The starting design, a 66-residue minibinder, laid two helices against a mostly helical surface of a Streptomyces STAS domain-containing protein.

Target: MNTQPSARVHSYEERGTFVVVVSGEFDMEEQELLLAAWGEAERRNLPVTAVDLSGVTFGDSSFIHGLSQGWLRHRDSGRKLVLAGPLHPRLEMLLDLTGVLEHFDTVASLADALTDSPEEPAG

Starting design: MTEEEMIDMAIQLSGSQADKSLRNGDYEKFARYFKIWKFFLQAQLNGGADEKVMNKYFEEFEELSQ

The binder's first helix, carrying Asp8, Ile11, Gln12, Gly15 and Asp19, made largely polar contacts around target Ser61 and His65. Its second, including Phe34 through Asn46, mixed hydrogen bonds with packing against target Ile64, Trp71, Thr98 and Val100. All structures and outcomes here were computed rather than measured. Each variant mutated the binder and was compared with the current lead, initially this design.

## Variant 1

With histidine in place of Gln12 and asparagine in place of both Lys38 and Leu41, computed binding fell sharply. No reliable pose emerged. Leu41 had rested on target Ile64 and Val100, nonpolar partners probably ill suited to an amide.

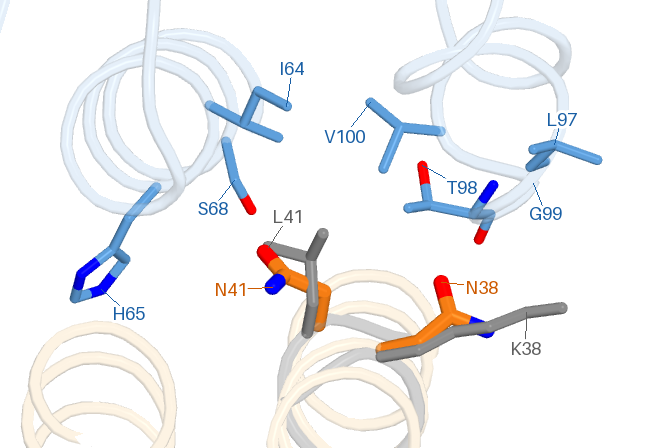
Binder Asn38 and Asn41, overlaid on the earlier pose near target Ile64, Leu97 and Val100, with old side chains gray, new ones orange and target residues blue. Each close-up shows one of several predicted models, with close polar atoms joined by dashes; the text goes by what most predictions agree on, which may be fewer bonds.

## Variant 2

Glutamate in place of Asp8, phenylalanine in place of Leu41 and histidine in place of Gln44 were predicted to be severely damaging. The binder's placement became uncertain. Phenylalanine preserved nonpolar character, so its bulk may have mattered, as might replacing Gln44, a hydrogen-bond partner of target Ser68.

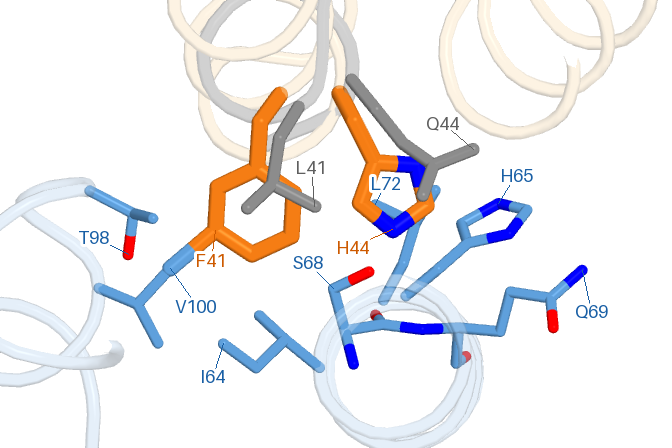
Binder Phe41 and His44 near target Ile64, Ser68 and Leu72.

## Variant 3

Computed binding dropped steeply with glutamate in place of Asp19, threonine in place of Leu41 and isoleucine in place of Leu45. No dependable complex was modelled. Both second-helix replacements branch near the backbone, which helices generally disfavor, and Leu45 had fitted against target Ser68, Trp71, Val100 and His103.

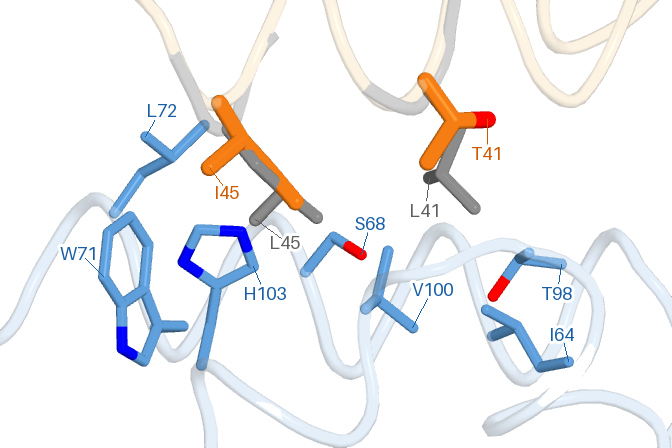
Binder Thr41 and Ile45 near target Ile64, Trp71 and Val100.

## Variant 4

Serine in place of Ile11, phenylalanine in place of Trp37 and glutamine in place of Lys38 lowered computed binding. Positions 37 and 38 kept their partners, while Ser11 exchanged packing on target His65 for a hydrogen bond. Elsewhere, hydrogen bonds to target His65, Ser68 and His103 disappeared, suggesting a subtly altered fit.

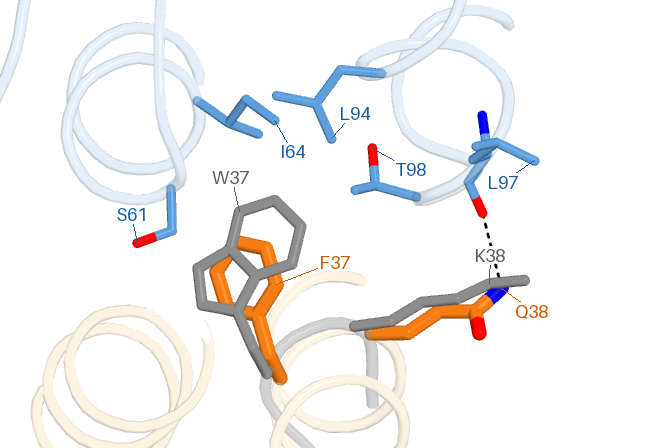
Binder Phe37 and Gln38 near target Ser61, Leu97 and Thr98.

## Variant 5

Phenylalanine in place of Gln12, tyrosine in place of Phe34 and arginine in place of Asn46 were predicted to be tolerated, leaving the lead unchanged. Phe12 abandoned hydrogen bonds to target Gln31 and His65 to lie against Met28. Tyr34 and Arg46 merely grazed the target, so the original contacts at these positions appeared dispensable.

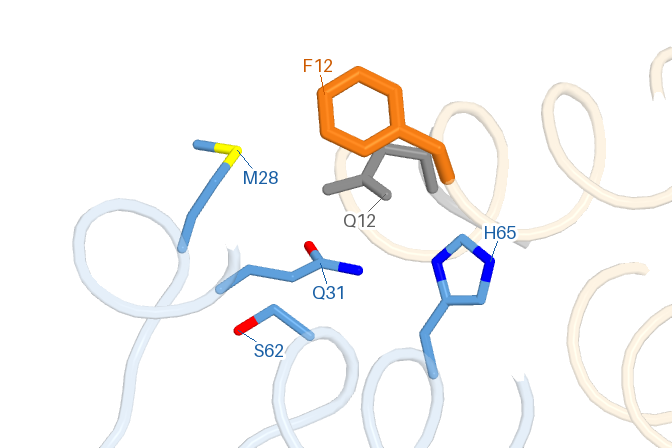
Binder Phe12 near target Met28, Gln31 and His65.

## Variant 6

Glutamine in place of Leu41, serine in place of Gln42 and tyrosine in place of Asn46 sent computed binding far down. The pose was unresolved. A polar group again occupied a nonpolar packing position, and serine was probably too short for Gln42's hydrogen bonds to the backbone of target Thr98 and Gly99.

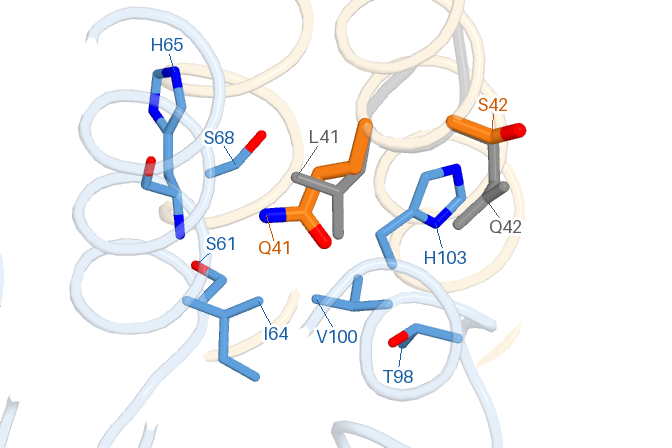
Binder Gln41 and Ser42, overlaid on the earlier pose near target Ile64, Thr98 and Val100.

## Variant 7

Arginine in place of Glu4, aspartate in place of Leu41 and tyrosine in place of Leu45 were predicted to be highly damaging. No convincing arrangement resulted. Glu4 had only brushed target Leu72, so likelier causes were a charge facing target Ile64 and Val100, or crowding near Trp71.

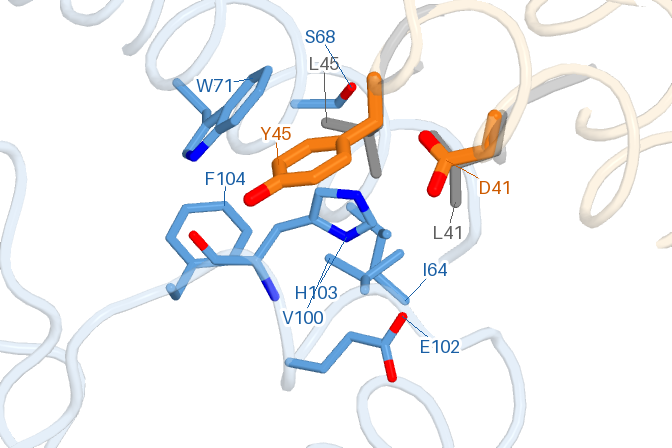
Binder Asp41 and Tyr45, overlaid on the earlier pose near target Ile64, Trp71 and Val100.

## Variant 8

Computed binding went down heavily with leucine in place of Asp8, glutamine in place of Ile11 and tyrosine in place of Lys38. The model could not place the binder reliably. Leucine's side chain could not reproduce Asp8's hydrogen bonds to target His65 and Gln69, one plausible contributor.

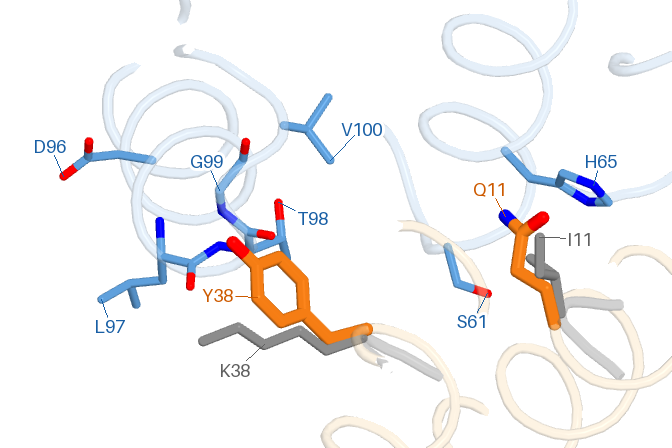
Binder Gln11 and Tyr38, overlaid on the earlier pose near target His65, Leu97 and Thr98.

## Variant 9

Asparagine in place of Ile11, histidine in place of Phe34 and valine in place of Leu45 caused a large fall in computed binding. The pose remained doubtful. All three mutations reduced nonpolar surface, possibly weakening packing on target His65, Leu94 and Trp71, respectively.

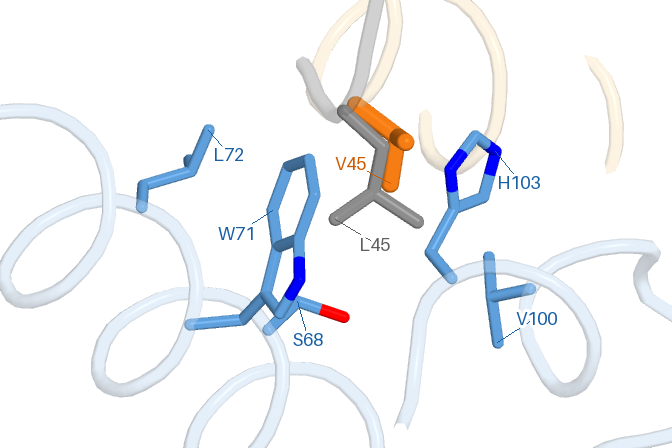
Binder Val45 near target Trp71, Val100 and His103.

## Variant 10

Glutamate in place of Gln44, valine in place of Leu45 and glutamine in place of Asn46 were predicted to be damaging. Glu44 added a hydrogen bond to target His65, but Gln46 lost the one to His103. The shorter Val45 reached only target Trp71, suggesting that leucine's length helped it span that surface.

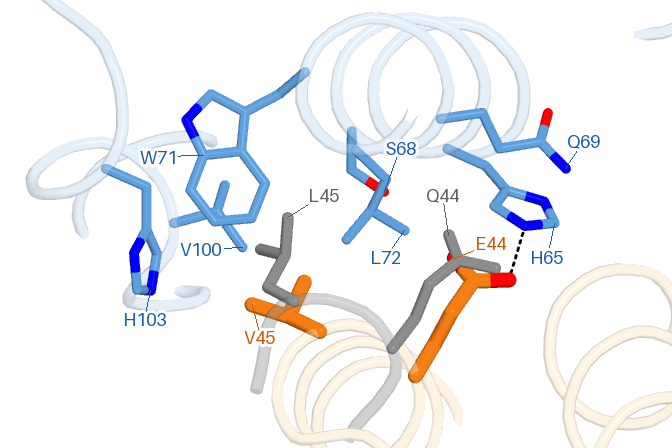
Binder Glu44 and Val45 near target His65, Ser68 and Trp71.

## Variant 11

With threonine in place of Gln12, leucine in place of Gln42 and tyrosine in place of Leu45, computed binding plunged. No trustworthy pose was found. Tyrosine may have been too bulky between target Trp71 and His103, although its effect was not isolated.

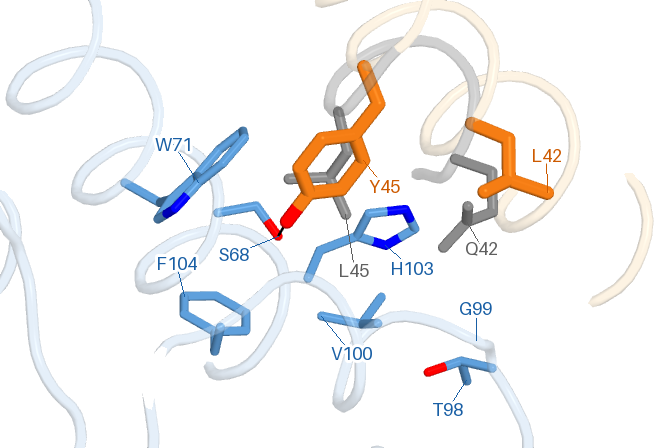
Binder Leu42 and Tyr45 near target Trp71, Gly99 and His103.

## Variant 12

Leucine in place of Glu4, threonine in place of Ile11 and histidine in place of Asp19 were predicted to be very damaging. The binder had no settled position. Asp19 had hydrogen-bonded to target Ser61 beside the like-charged Asp60, and removing its charge brought no evident rescue.

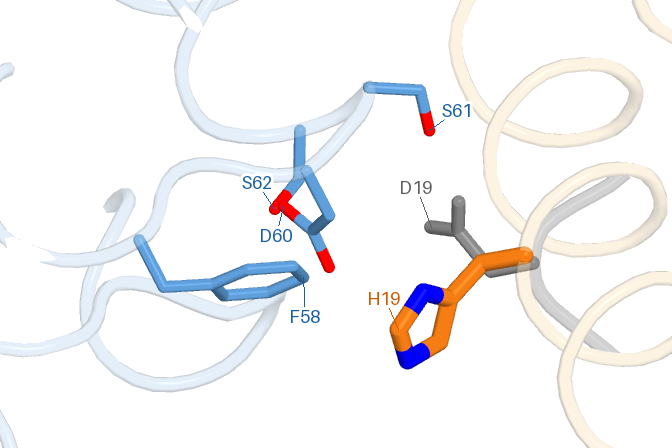
Binder His19, overlaid on the earlier pose near target Asp60, Ser61 and Ser62.

## Variant 13

Computed binding declined greatly with glutamine in place of Asp8, leucine in place of Gln12 and threonine in place of Gln42. Gln8 held target His65 but released Gln69, Leu12 offered only packing, and Thr42 scarcely reached target Thr98. Binder Leu45 also left target Val100, so the cost may have been spread across both helices.

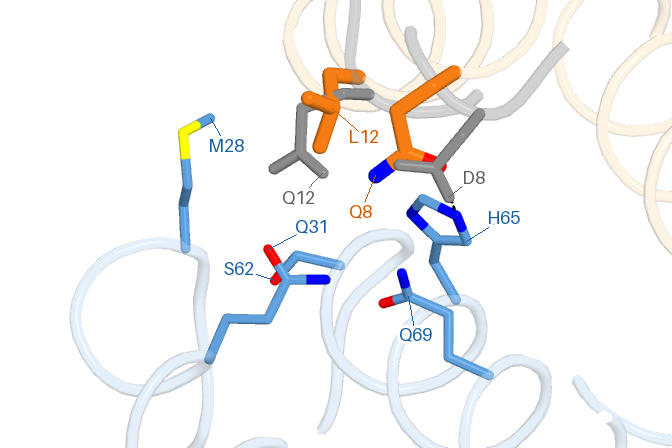
Binder Gln8 and Leu12 near target Gln31, His65 and Gln69.

## Variant 14

Asparagine in place of Asp8 and serine in place of both Gln12 and Gly15 were predicted to be strongly damaging. Asn8 lost the bond to target Gln69, and Ser12 made only glancing contact with His65. Ser15 hydrogen-bonded to target Ser61, as glycine's backbone had, but its added bulk may have hindered close approach.

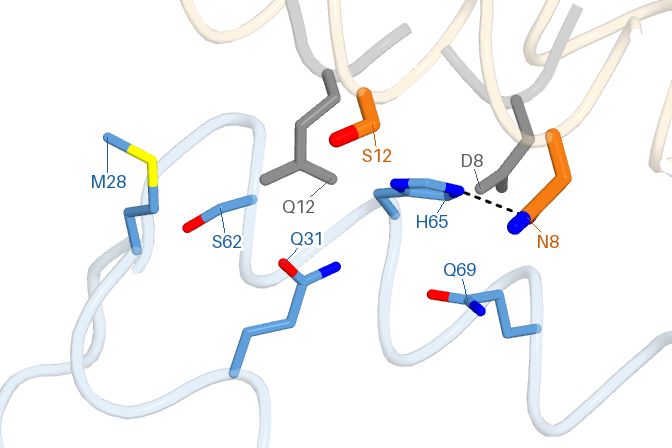
Binder Asn8 and Ser12 near target Gln31, His65 and Gln69.

## Variant 15

Valine in place of Ile11, methionine in place of Leu41 and aspartate in place of Asn46 drove computed binding down sharply. Val11 and Asp46 kept their partners, but Met41 touched target Val100 without Ile64, and binder Gln12 lost its hydrogen bonds. These modest changes did not fully explain so large a drop.

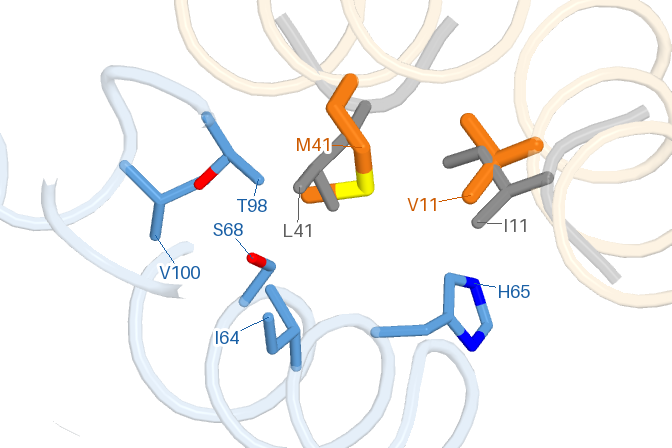
Binder Val11 and Met41 near target Ile64, His65 and Val100.

## Variant 16

With glutamate in place of Asp8, phenylalanine in place of Trp37 and leucine in place of Gln42, computed binding went up, and this variant became the current lead. Glu8 still bridged target His65 and Gln69, Phe37 retained Ser61 and Thr98 but left Ile64, and Leu42 traded backbone hydrogen bonds for packing on target Gly99.

Binder Phe34 and Leu41 gained contacts with target Leu97 and His65, respectively, so improved packing may have outweighed lost hydrogen bonds. Each mutation had appeared in an unsuccessful variant, and none could be credited alone.

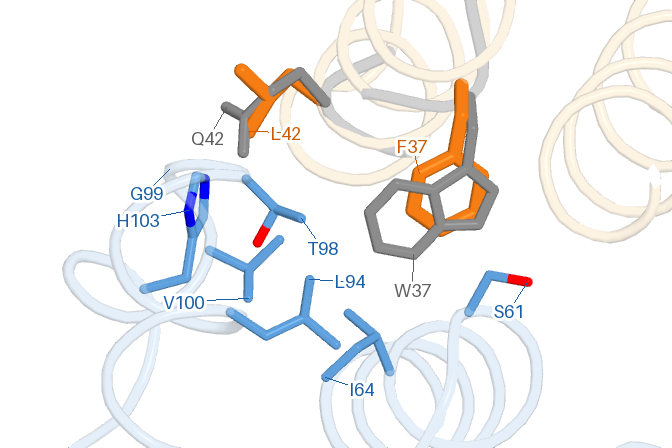
Binder Phe37 and Leu42 near target Ser61, Thr98 and Gly99.

## Variant 17

Aspartate in place of Glu8, glutamate in place of Asp19 and tyrosine in place of Phe37 were predicted to be damaging. Asp8 kept both hydrogen bonds, Glu19 remained beside target Asp60, and Tyr37 added a bond to target Ser61's backbone. Lost packing by binder Arg-free neighbors Gln12 and Leu41 on target His65, and by binder Phe34 on target Leu97, perhaps outweighed that gain.

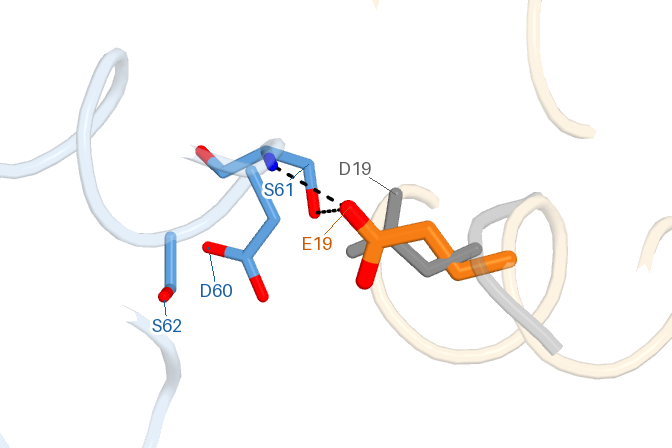
Binder Glu19 near target Asp60, Ser61 and Ser62.

## Variant 18

Computed binding fell far with asparagine in place of Ile11, aspartate in place of Lys38 and tryptophan in place of Leu45. No credible pose remained. Aspartate could not donate lysine's hydrogen bond to target Leu97's backbone, and tryptophan may have overfilled the space beside target Trp71.

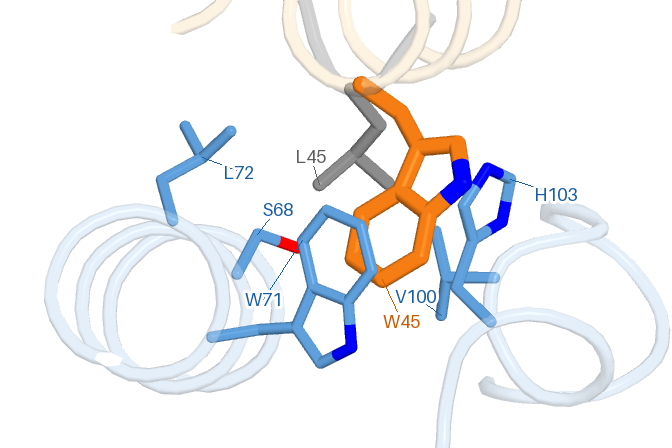
Binder Trp45, overlaid on the earlier pose near target Trp71, Leu72 and His103.

## Variant 19

Arginine in place of both Gln12 and Lys38, with leucine in place of Phe34, was predicted to be advantageous, and the variant became the current lead. Arg12 still lay against target His65, while Leu34 kept target Leu97 and Thr98 but lost Leu94. Arg38 preserved lysine's contacts and added a salt bridge to target Glu102, a plausible but unisolated source of the gain. Both binder Leu41 and Leu45 lost contact with target Val100.

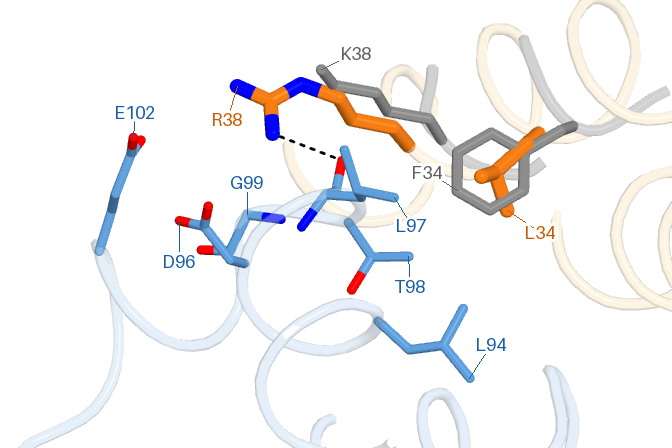
Binder Leu34 and Arg38 near target Leu97, Thr98 and Glu102.

## What the target wanted

Variant 19 was the best design, with a confidently modelled interface and computed binding far above the start. It carried Glu8, Phe37 and Leu42 from variant 16, plus Arg12, Leu34 and Arg38.

Final design: MTEEEMIEMAIRLSGSQADKSLRNGDYEKFARYLKIFRFFLLAQLNGGADEKVMNKYFEEFEELSQ

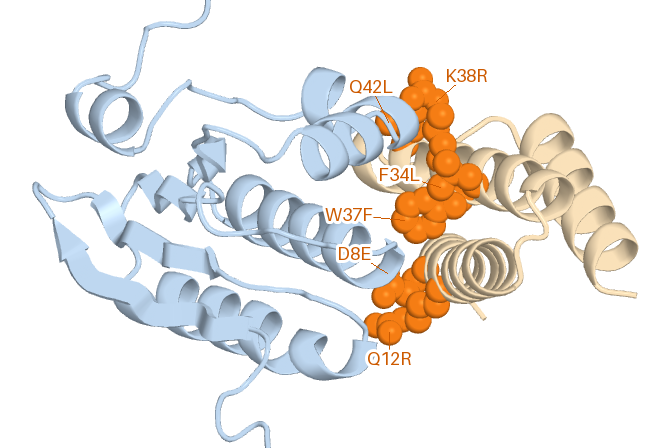
The final complex, target pale blue and binder pale orange, with side chains differing from the start as orange spheres.

Because mutations came in groups, individual preferences remained inferences. On the first helix, the predictions favored an acidic residue at 8 and isoleucine at 11 against target His65, with Gly15 and Asp19 meeting target Ser61. On the second, they favored nonpolar side chains at 34 and 37 against target Thr98, and a long cation at 38 reaching target Leu97's backbone and Glu102. Positions 12, 34 and 46 accepted varied chemistry.

Above all, the predictions favored leucine at 41 and 45, packed along the target helix from His65 to Leu72. Every variant replacing either, or Ile11, lost computed binding. They argued against polar or aromatic residues at 41, bulkier or backbone-proximal branching at 45, and trading close packing for an extra hydrogen bond.